# Designing a nanobody against a bacterial plasmid stabilization protein

The target is a bacterial plasmid stabilization protein: MKVFLSELAETKLLKLSNFLLENWNLKVRNDFIKKLTSKIDQISEQPESCPQSSEFNGLFKCVVTKQTTFYYRINPDRNEIEIITVFDTRQNPNKLEKDIK

The starting nanobody, numbered sequentially along its chain, is: QVQLVESGGGLVQAGGSLRLSCAASGFTSLYLQMGWYRQAPGKQRELVAAIYLGSVIDYADFVEGRFTISRGNAKNTVYLQMNSLSVEDTAVYYCATMGVSRGRELKSYWGQGTQVTVSS

Predicted structure:
Amino acid sequence: MKVFLSELAETKLLKLSNFLLENWNLKVRNDFIKKLTSKIDQISEQPESCPQSSEFNGLFKCVVTKQTTFYYRINPDRNEIEIITVFDTRQNPNKLEKDIK
Amino acid sequence: QVQLVESGGGLVQAGGSLRLSCAASGFTSLYLQMGWYRQAPGKQRELVAAIYLGSVIDYADFVEGRFTISRGNAKNTVYLQMNSLSVEDTAVYYCATMGVSRGRELKSYWGQGTQVTVSS
Repeated sequence: MKVFLSELAETKLLKLSNFLLENWNLKVRNDFIKKLTSKIDQISEQPESCPQSSEFNGLFKCVVTKQTTFYYRINPDRNEIEIITVFDTRQNPNKLEKDIK
Repeated sequence: QVQLVESGGGLVQAGGSLRLSCAASGFTSLYLQMGWYRQAPGKQRELVAAIYLGSVIDYADFVEGRFTISRGNAKNTVYLQMNSLSVEDTAVYYCATMGVSRGRELKSYWGQGTQVTVSS
């Protein structure tokens, strides 16, 4: 199944990558990208392999690292997955709800 | 559509050097990862070296400073300079990328692989 980034998710991914590089180190940032890449390949092959979100009906929640999660929607009619947003678990829950809505 | 064209594999004696090249073609607005993997007979495919978003480089522990990954000026080419080769480096070497293509599609692309054989 094809995987797409929303404009919001692409922006958040770039910002998070820069944040990890600036505030931690290369190893932490590289580990995040490795795990993200693995999860994207996983959901492309097995679209329902991450749990459904308990917070947001119709979304799946995929944990990338202890701190980082992405949310995605499956569109079976188009054979597509859309990554809606990338979220740091330390962020305000109201902010996440705004990203989705 | 991204296509990966690999070159530079072959037979070399232990202690020798090879330079692998991988040219990517097609539209990609952003590379999350460009790198080299290898698979020896009876073993799992394993990362050798990668360049991540922001030009950050990572090497597997077994490289031990012997290999160097780099990008070409056009950003669509990645090289692996392999020095001080040993018999244990014998494997098929694959170029792989994950990038954002037209329409914000995320996709992994793999080359067909190039054989590296190190004789003692």

Structures and binding changes alike reflect a model's prediction for each variant, not measurements.

## The nanobody's CDR loops

The first mutant combines D58L in CDR2 with E105F and L106M in CDR3. The starting nanobody cannot be placed reliably on the target, so the old residues have no assignable contacts. The predicted effect is negative, and the start remains the baseline. The mutant's placement is also uncertain, leaving no structural explanation.

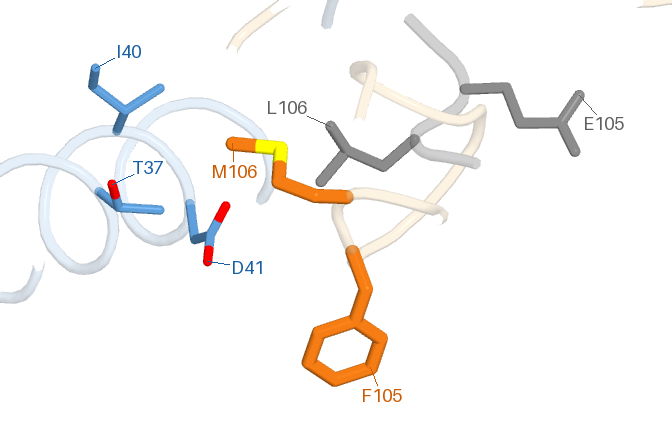
E105F and L106M near target T37, I40 and D41, with the old binder laid onto the new pose (old side chains gray, new orange, target blue). These views use one predicted model apiece and draw its polar contacts as dashes; a bond that most other predictions lack is treated as absent in the text.

Next comes M98F in CDR3, again with no known contacts beforehand. It is predicted to be beneficial and becomes the baseline. A defined complex now emerges, with F98 against the target's helical residues L36, T37 and I40. A rigid aromatic ring probably fills this largely nonpolar patch better than flexible methionine.

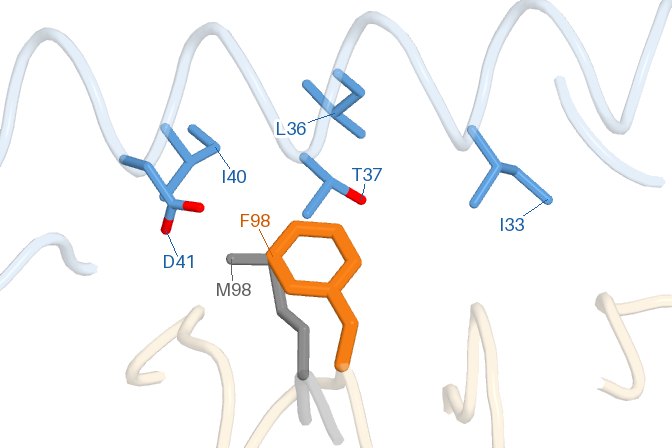
M98F with target I33, L36, T37, I40 and D41.

L32V in CDR1 and Y52G in CDR2 shrink side chains that rest on target I33 and N30, respectively. The pair is predicted to be neutral and is not kept. Both contacts disappear, as do those from binder T28 to target E10 and binder L30 to target L13, suggesting that they contribute little here.

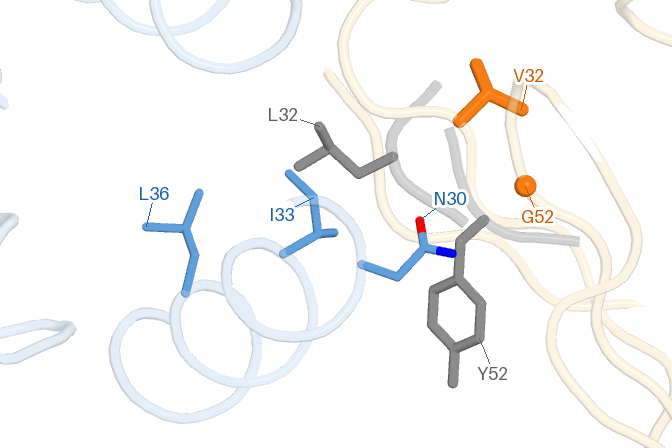
L32V and Y52G with target N30, I33 and L36.

V56H, G103V and E105W arrive together. Binder V56 lies against target L26 and N30, G103 grazes target F4, and E105 covers the target's strand residues K2 and F4. The mutant is computed to be strongly unfavorable and is dropped. It has no dependable placement, perhaps because bulkier residues crowd CDR3 beside the strand, though no change is isolated.

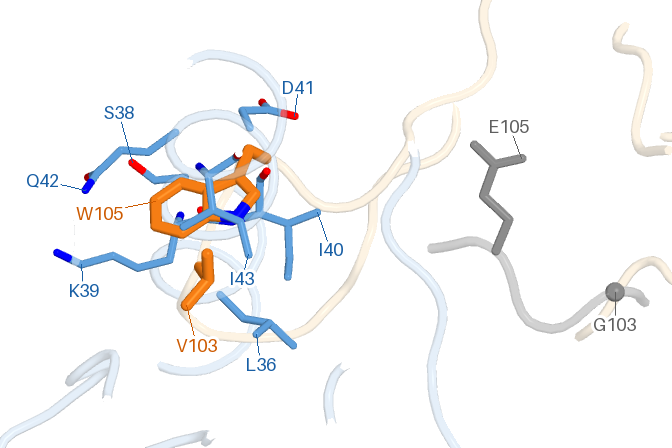
G103V and E105W laid onto the earlier pose, with target residues L36 through I43.

## CDR2 and the helix around target R29

G54D adds an acid where the binder's glycine only brushes target L26 and R29. Predicted binding is essentially unchanged, so glycine stays. D54 skims target L21 and R29 without forming a salt bridge. A new hydrogen bond from binder S108 to target D41 may offset lost CDR1 contacts.

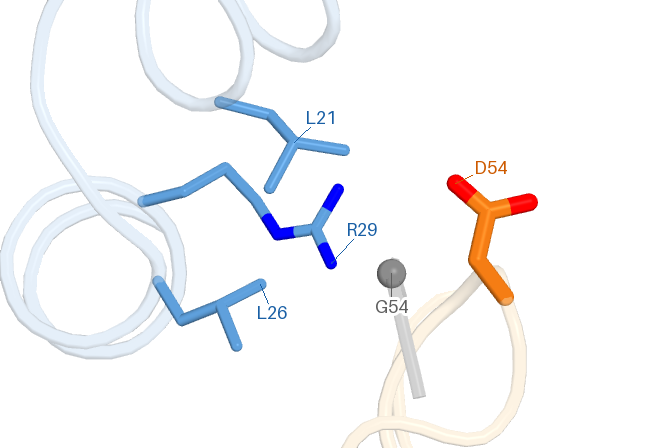
G54D with target L21, L26 and R29.

S55D places the acid one position along, at a serine with no stable target contact. This too is predicted to be neutral and is set aside. CDR1 loses some contacts, and the aspartate finds no partner, which probably explains why its charge adds nothing.

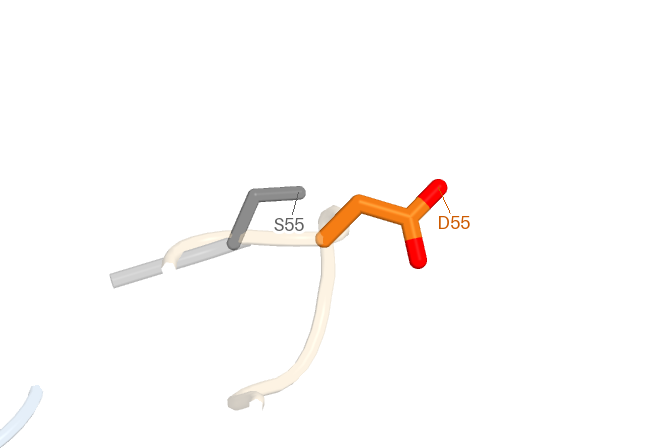
S55D, with no target residue close enough to draw.

L53G is paired with L106I. Binder L53 touches target S17 and makes a backbone hydrogen bond to R29, while binder L106 pairs its backbone with target V3 and nestles against L5 and I40. The computed effect is negligible, and the baseline stands. G53 keeps only a faint contact with target R29, whereas I106 retains leucine's interactions and adds packing against V3. A loss and a gain may cancel.

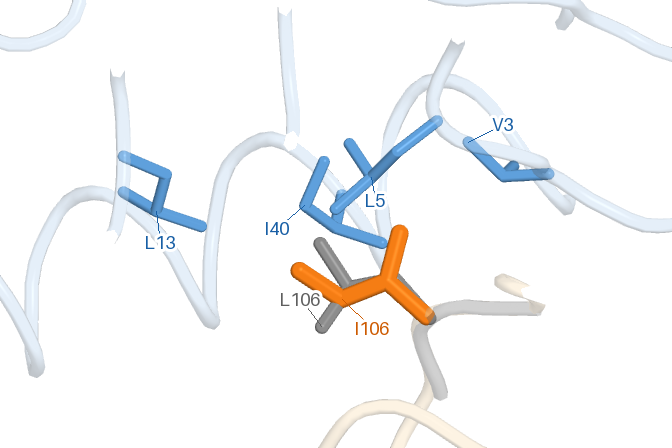
L106I with target V3, L5, L13 and I40.

## The target's N-terminal strand and neighboring helices

V100L and R104A both alter CDR3. Binder V100 rests on target L5; R104 hydrogen-bonds to the L5 backbone, lies along target L5, E7 and E10, and forms a salt bridge with E7. The predicted effect is strongly negative, and neither change is kept. The complex is no longer well defined. Removing arginine from an acidic patch is a plausible cause, but the larger leucine could also contribute.

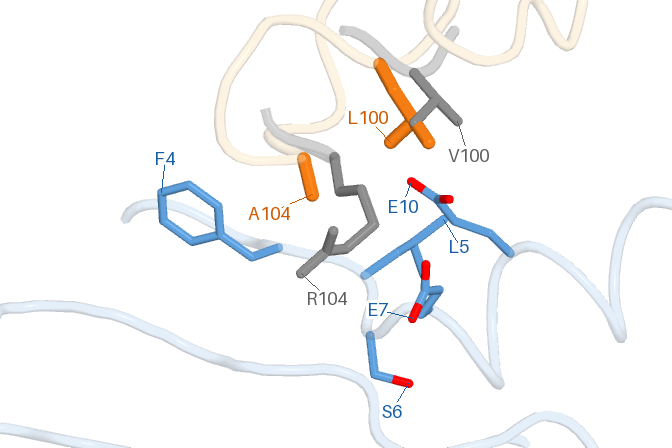
V100L and R104A with target F4, L5, S6, E7 and E10.

L32Y and L53W put aromatics where binder L32 meets target I33 and binder L53 meets target S17 and R29. The mutant is predicted to be neutral, so both leucines remain. Y32 has no lasting contact, while W53 leans on target R29. Elsewhere, binder S108 gains a hydrogen bond to target D41, but binder T28 and R104 lose their polar links to E10 and E7. The added bulk seems merely to trade contacts.

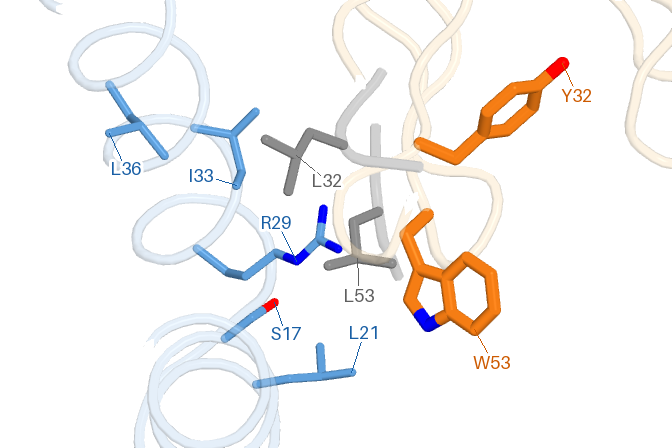
L32Y and L53W with target S17, L21, R29, I33 and L36.

The next mutant carries Y52I, V56Y and S108T. Binder Y52 and V56 share target N30, V56 also reaches L26, and S108 grazes target T37. The combination is computed to be favorable and becomes the baseline. I52 adds target I33, and neighboring L53 settles against target R29, while Y56 and T108 keep the old partners. Closer packing along the helix is a likely reason, though no single change can be credited.

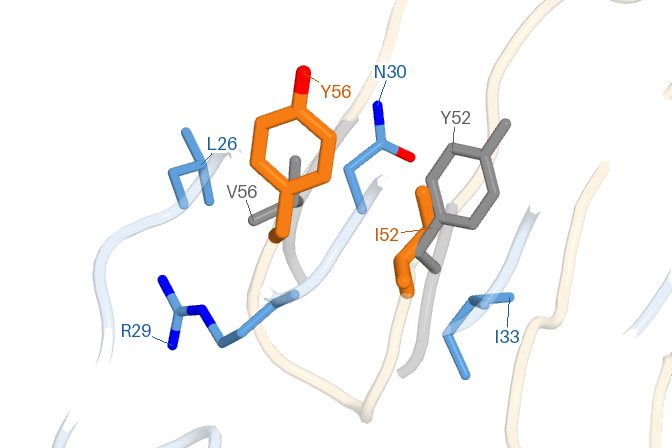
Y52I and V56Y with target L26, R29, N30 and I33.

S55D and L106I return together. Binder S55 now brushes target L21 and R29, and L106 still engages target V3, L5 and I40. Predicted binding holds level, and the pair is not adopted. D55 forms a salt bridge with target R29 and I106 adds packing against V3, but binder F98 loses target L36 and R104 stops packing against E10. These shifts may balance out.

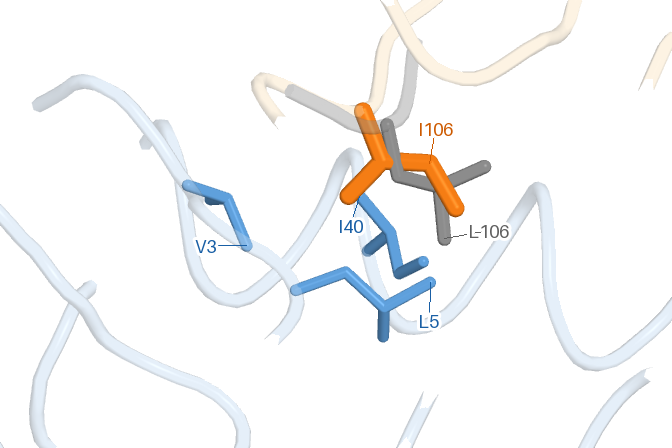
L106I with target V3, L5 and I40.

L106R alone replaces the leucine that pairs with target V3 and sits against L5 and I40. It is predicted to be strongly deleterious and is discarded. The nanobody loses its defined placement, most likely because a long, charged side chain is poorly tolerated in this hydrophobic site.

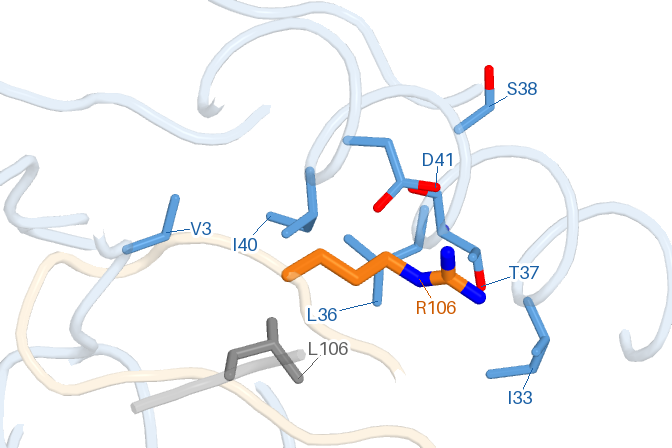
L106R laid onto the earlier pose, near target V3, L36, T37, I40 and D41.

D58E now accompanies L106I. Binder D58 has no regular partner, and L106 occupies its site at target V3, L5 and I40. The predicted effect is positive, and both changes enter the baseline. E58 forms a salt bridge with target K34, and I106 again adds packing against V3. Since earlier mutants containing I106 are neutral, glutamate's extra reach is an attractive explanation, but it is not tested alone.

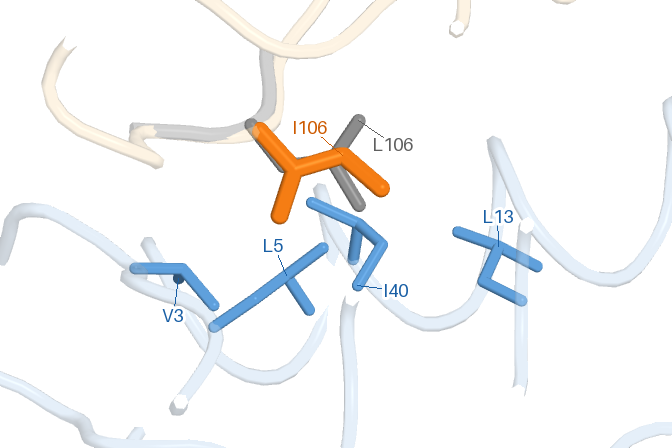
L106I with target V3, L5, L13 and I40.

V100F enlarges the binder residue touching target L5, while E105D shortens the one lying across target K2 and F4. This mutant is computed to be strongly unfavorable, leaving the baseline in place. No reliable complex results. The ring may crowd the strand, or aspartate may fit less well beside K2 and F4.

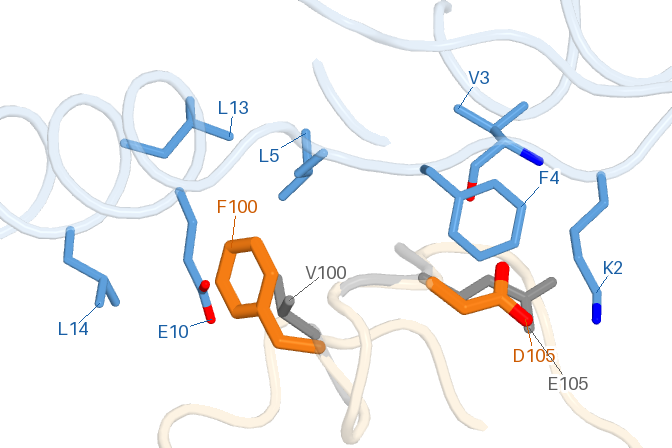
V100F and E105D near target K2, F4, L5, E10 and L13.

## CDR1 and the rim of the interface

L30E and Y56G remove a binder leucine from target L13 and L14 and a tyrosine from target L26 and N30. The pair is predicted to be deleterious and is dropped. E30 makes no consistent contact, G56 only skims target N30, and binder L53 loses target L21. Reduced packing in both loops may be responsible.

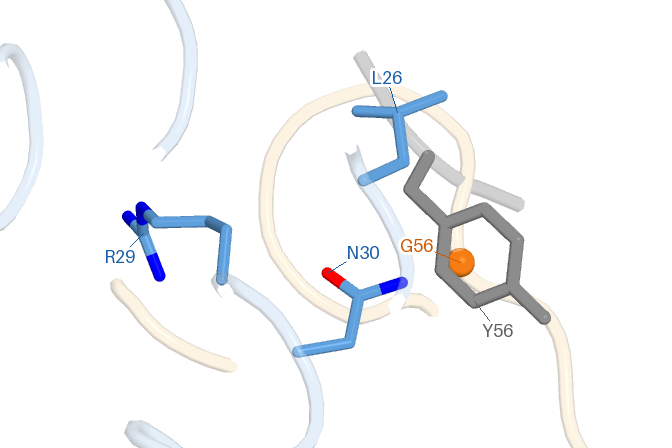
Y56G with target L26, R29 and N30.

Y56G is then combined with M34Q in CDR1. Binder Y56 still rests on target L26 and N30, whereas M34 has no stable target contact. The result is computed to be favorable, and both changes are carried forward. Q34 stays out of contact and G56 touches the helix only lightly. However, binder I52 gains target K34 and a backbone hydrogen bond to R29, and binder L32 reaches target L13, while L30, L53 and V100 each lose packing. The loops may be resettling, so glycine's effect probably depends on context.

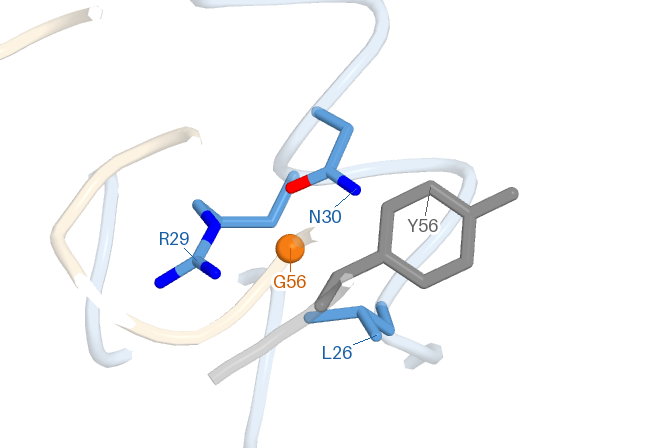
Y56G beside target L26, R29 and N30.

S55G, E105Y and T108R follow. Binder S55 hydrogen-bonds to target R29, E105 covers target K2 and F4, and T108 grazes target T37 and D41. The predicted effect is strongly negative, and none is retained. The nanobody shifts: Y105 pairs with the backbone of target V3 and reaches I40 and D41, while F98 loses I40. G55 gives up its hydrogen bond, and R108 finds no partner. CDR3 appears to slip along the strand into a poorer fit.

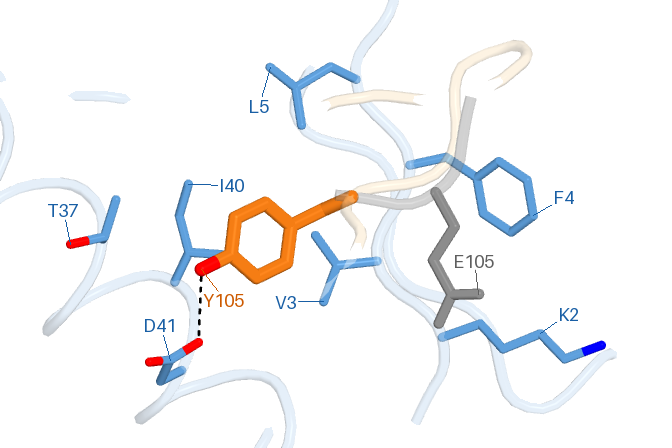
E105Y near target K2, V3, F4, I40 and D41.

T28I and L30E both lie in CDR1, where T28 now lacks a stable contact and L30 touches target E10 and L14. This mutant is predicted to be beneficial and becomes the baseline. I28 has no partner, and E30 keeps target L14. Binder Q33 gains a hydrogen bond to target T37, while R104 trades polar links to target S6 and E10 for packing against L5 and S6. Contacts at the changed positions do not explain the gain.

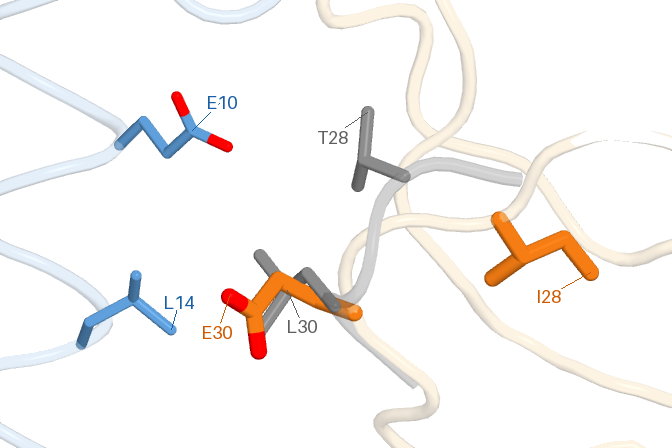
T28I and L30E with target E10 and L14.

## The whole interface

The best design carries T28I, L30E, M34Q, Y52I, V56G, D58E, M98F, L106I and S108T, and is predicted to bind far better than the start: QVQLVESGGGLVQAGGSLRLSCAASGFISEYLQQGWYRQAPGKQRELVAAIILGSGIEYADFVEGRFTISRGNAKNTVYLQMNSLSVEDTAVYYCATFGVSRGREIKTYWGQGTQVTVSS

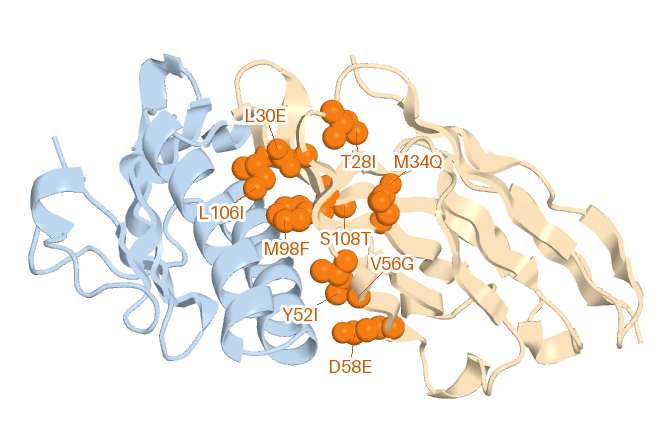
The final complex, with the target pale blue, the binder pale orange and side chains differing from the start as orange spheres.

The predictions favor a hydrophobic center in CDR3: phenylalanine at binder position 98 against target L36, T37 and I40, and leucine or isoleucine at 106 against target L5 and I40. The backbones of binder R104 and I106 pair with the target strand at L5 and V3, with E105 between them covering K2 and F4.

In CDR2, the favored combination places isoleucine at 52 along target N30, I33 and K34, and glutamate at 58 within reach of K34. Binder positions 32 and 53 to 55 appear more tolerant, while 30 and 56 depend on the accompanying changes.

The predictions argue against arginine at 106 and for leaving binder V100, G103, R104 and E105 alone. Every mutant altering one of those four is computed to be unfavorable, although each also carries other changes.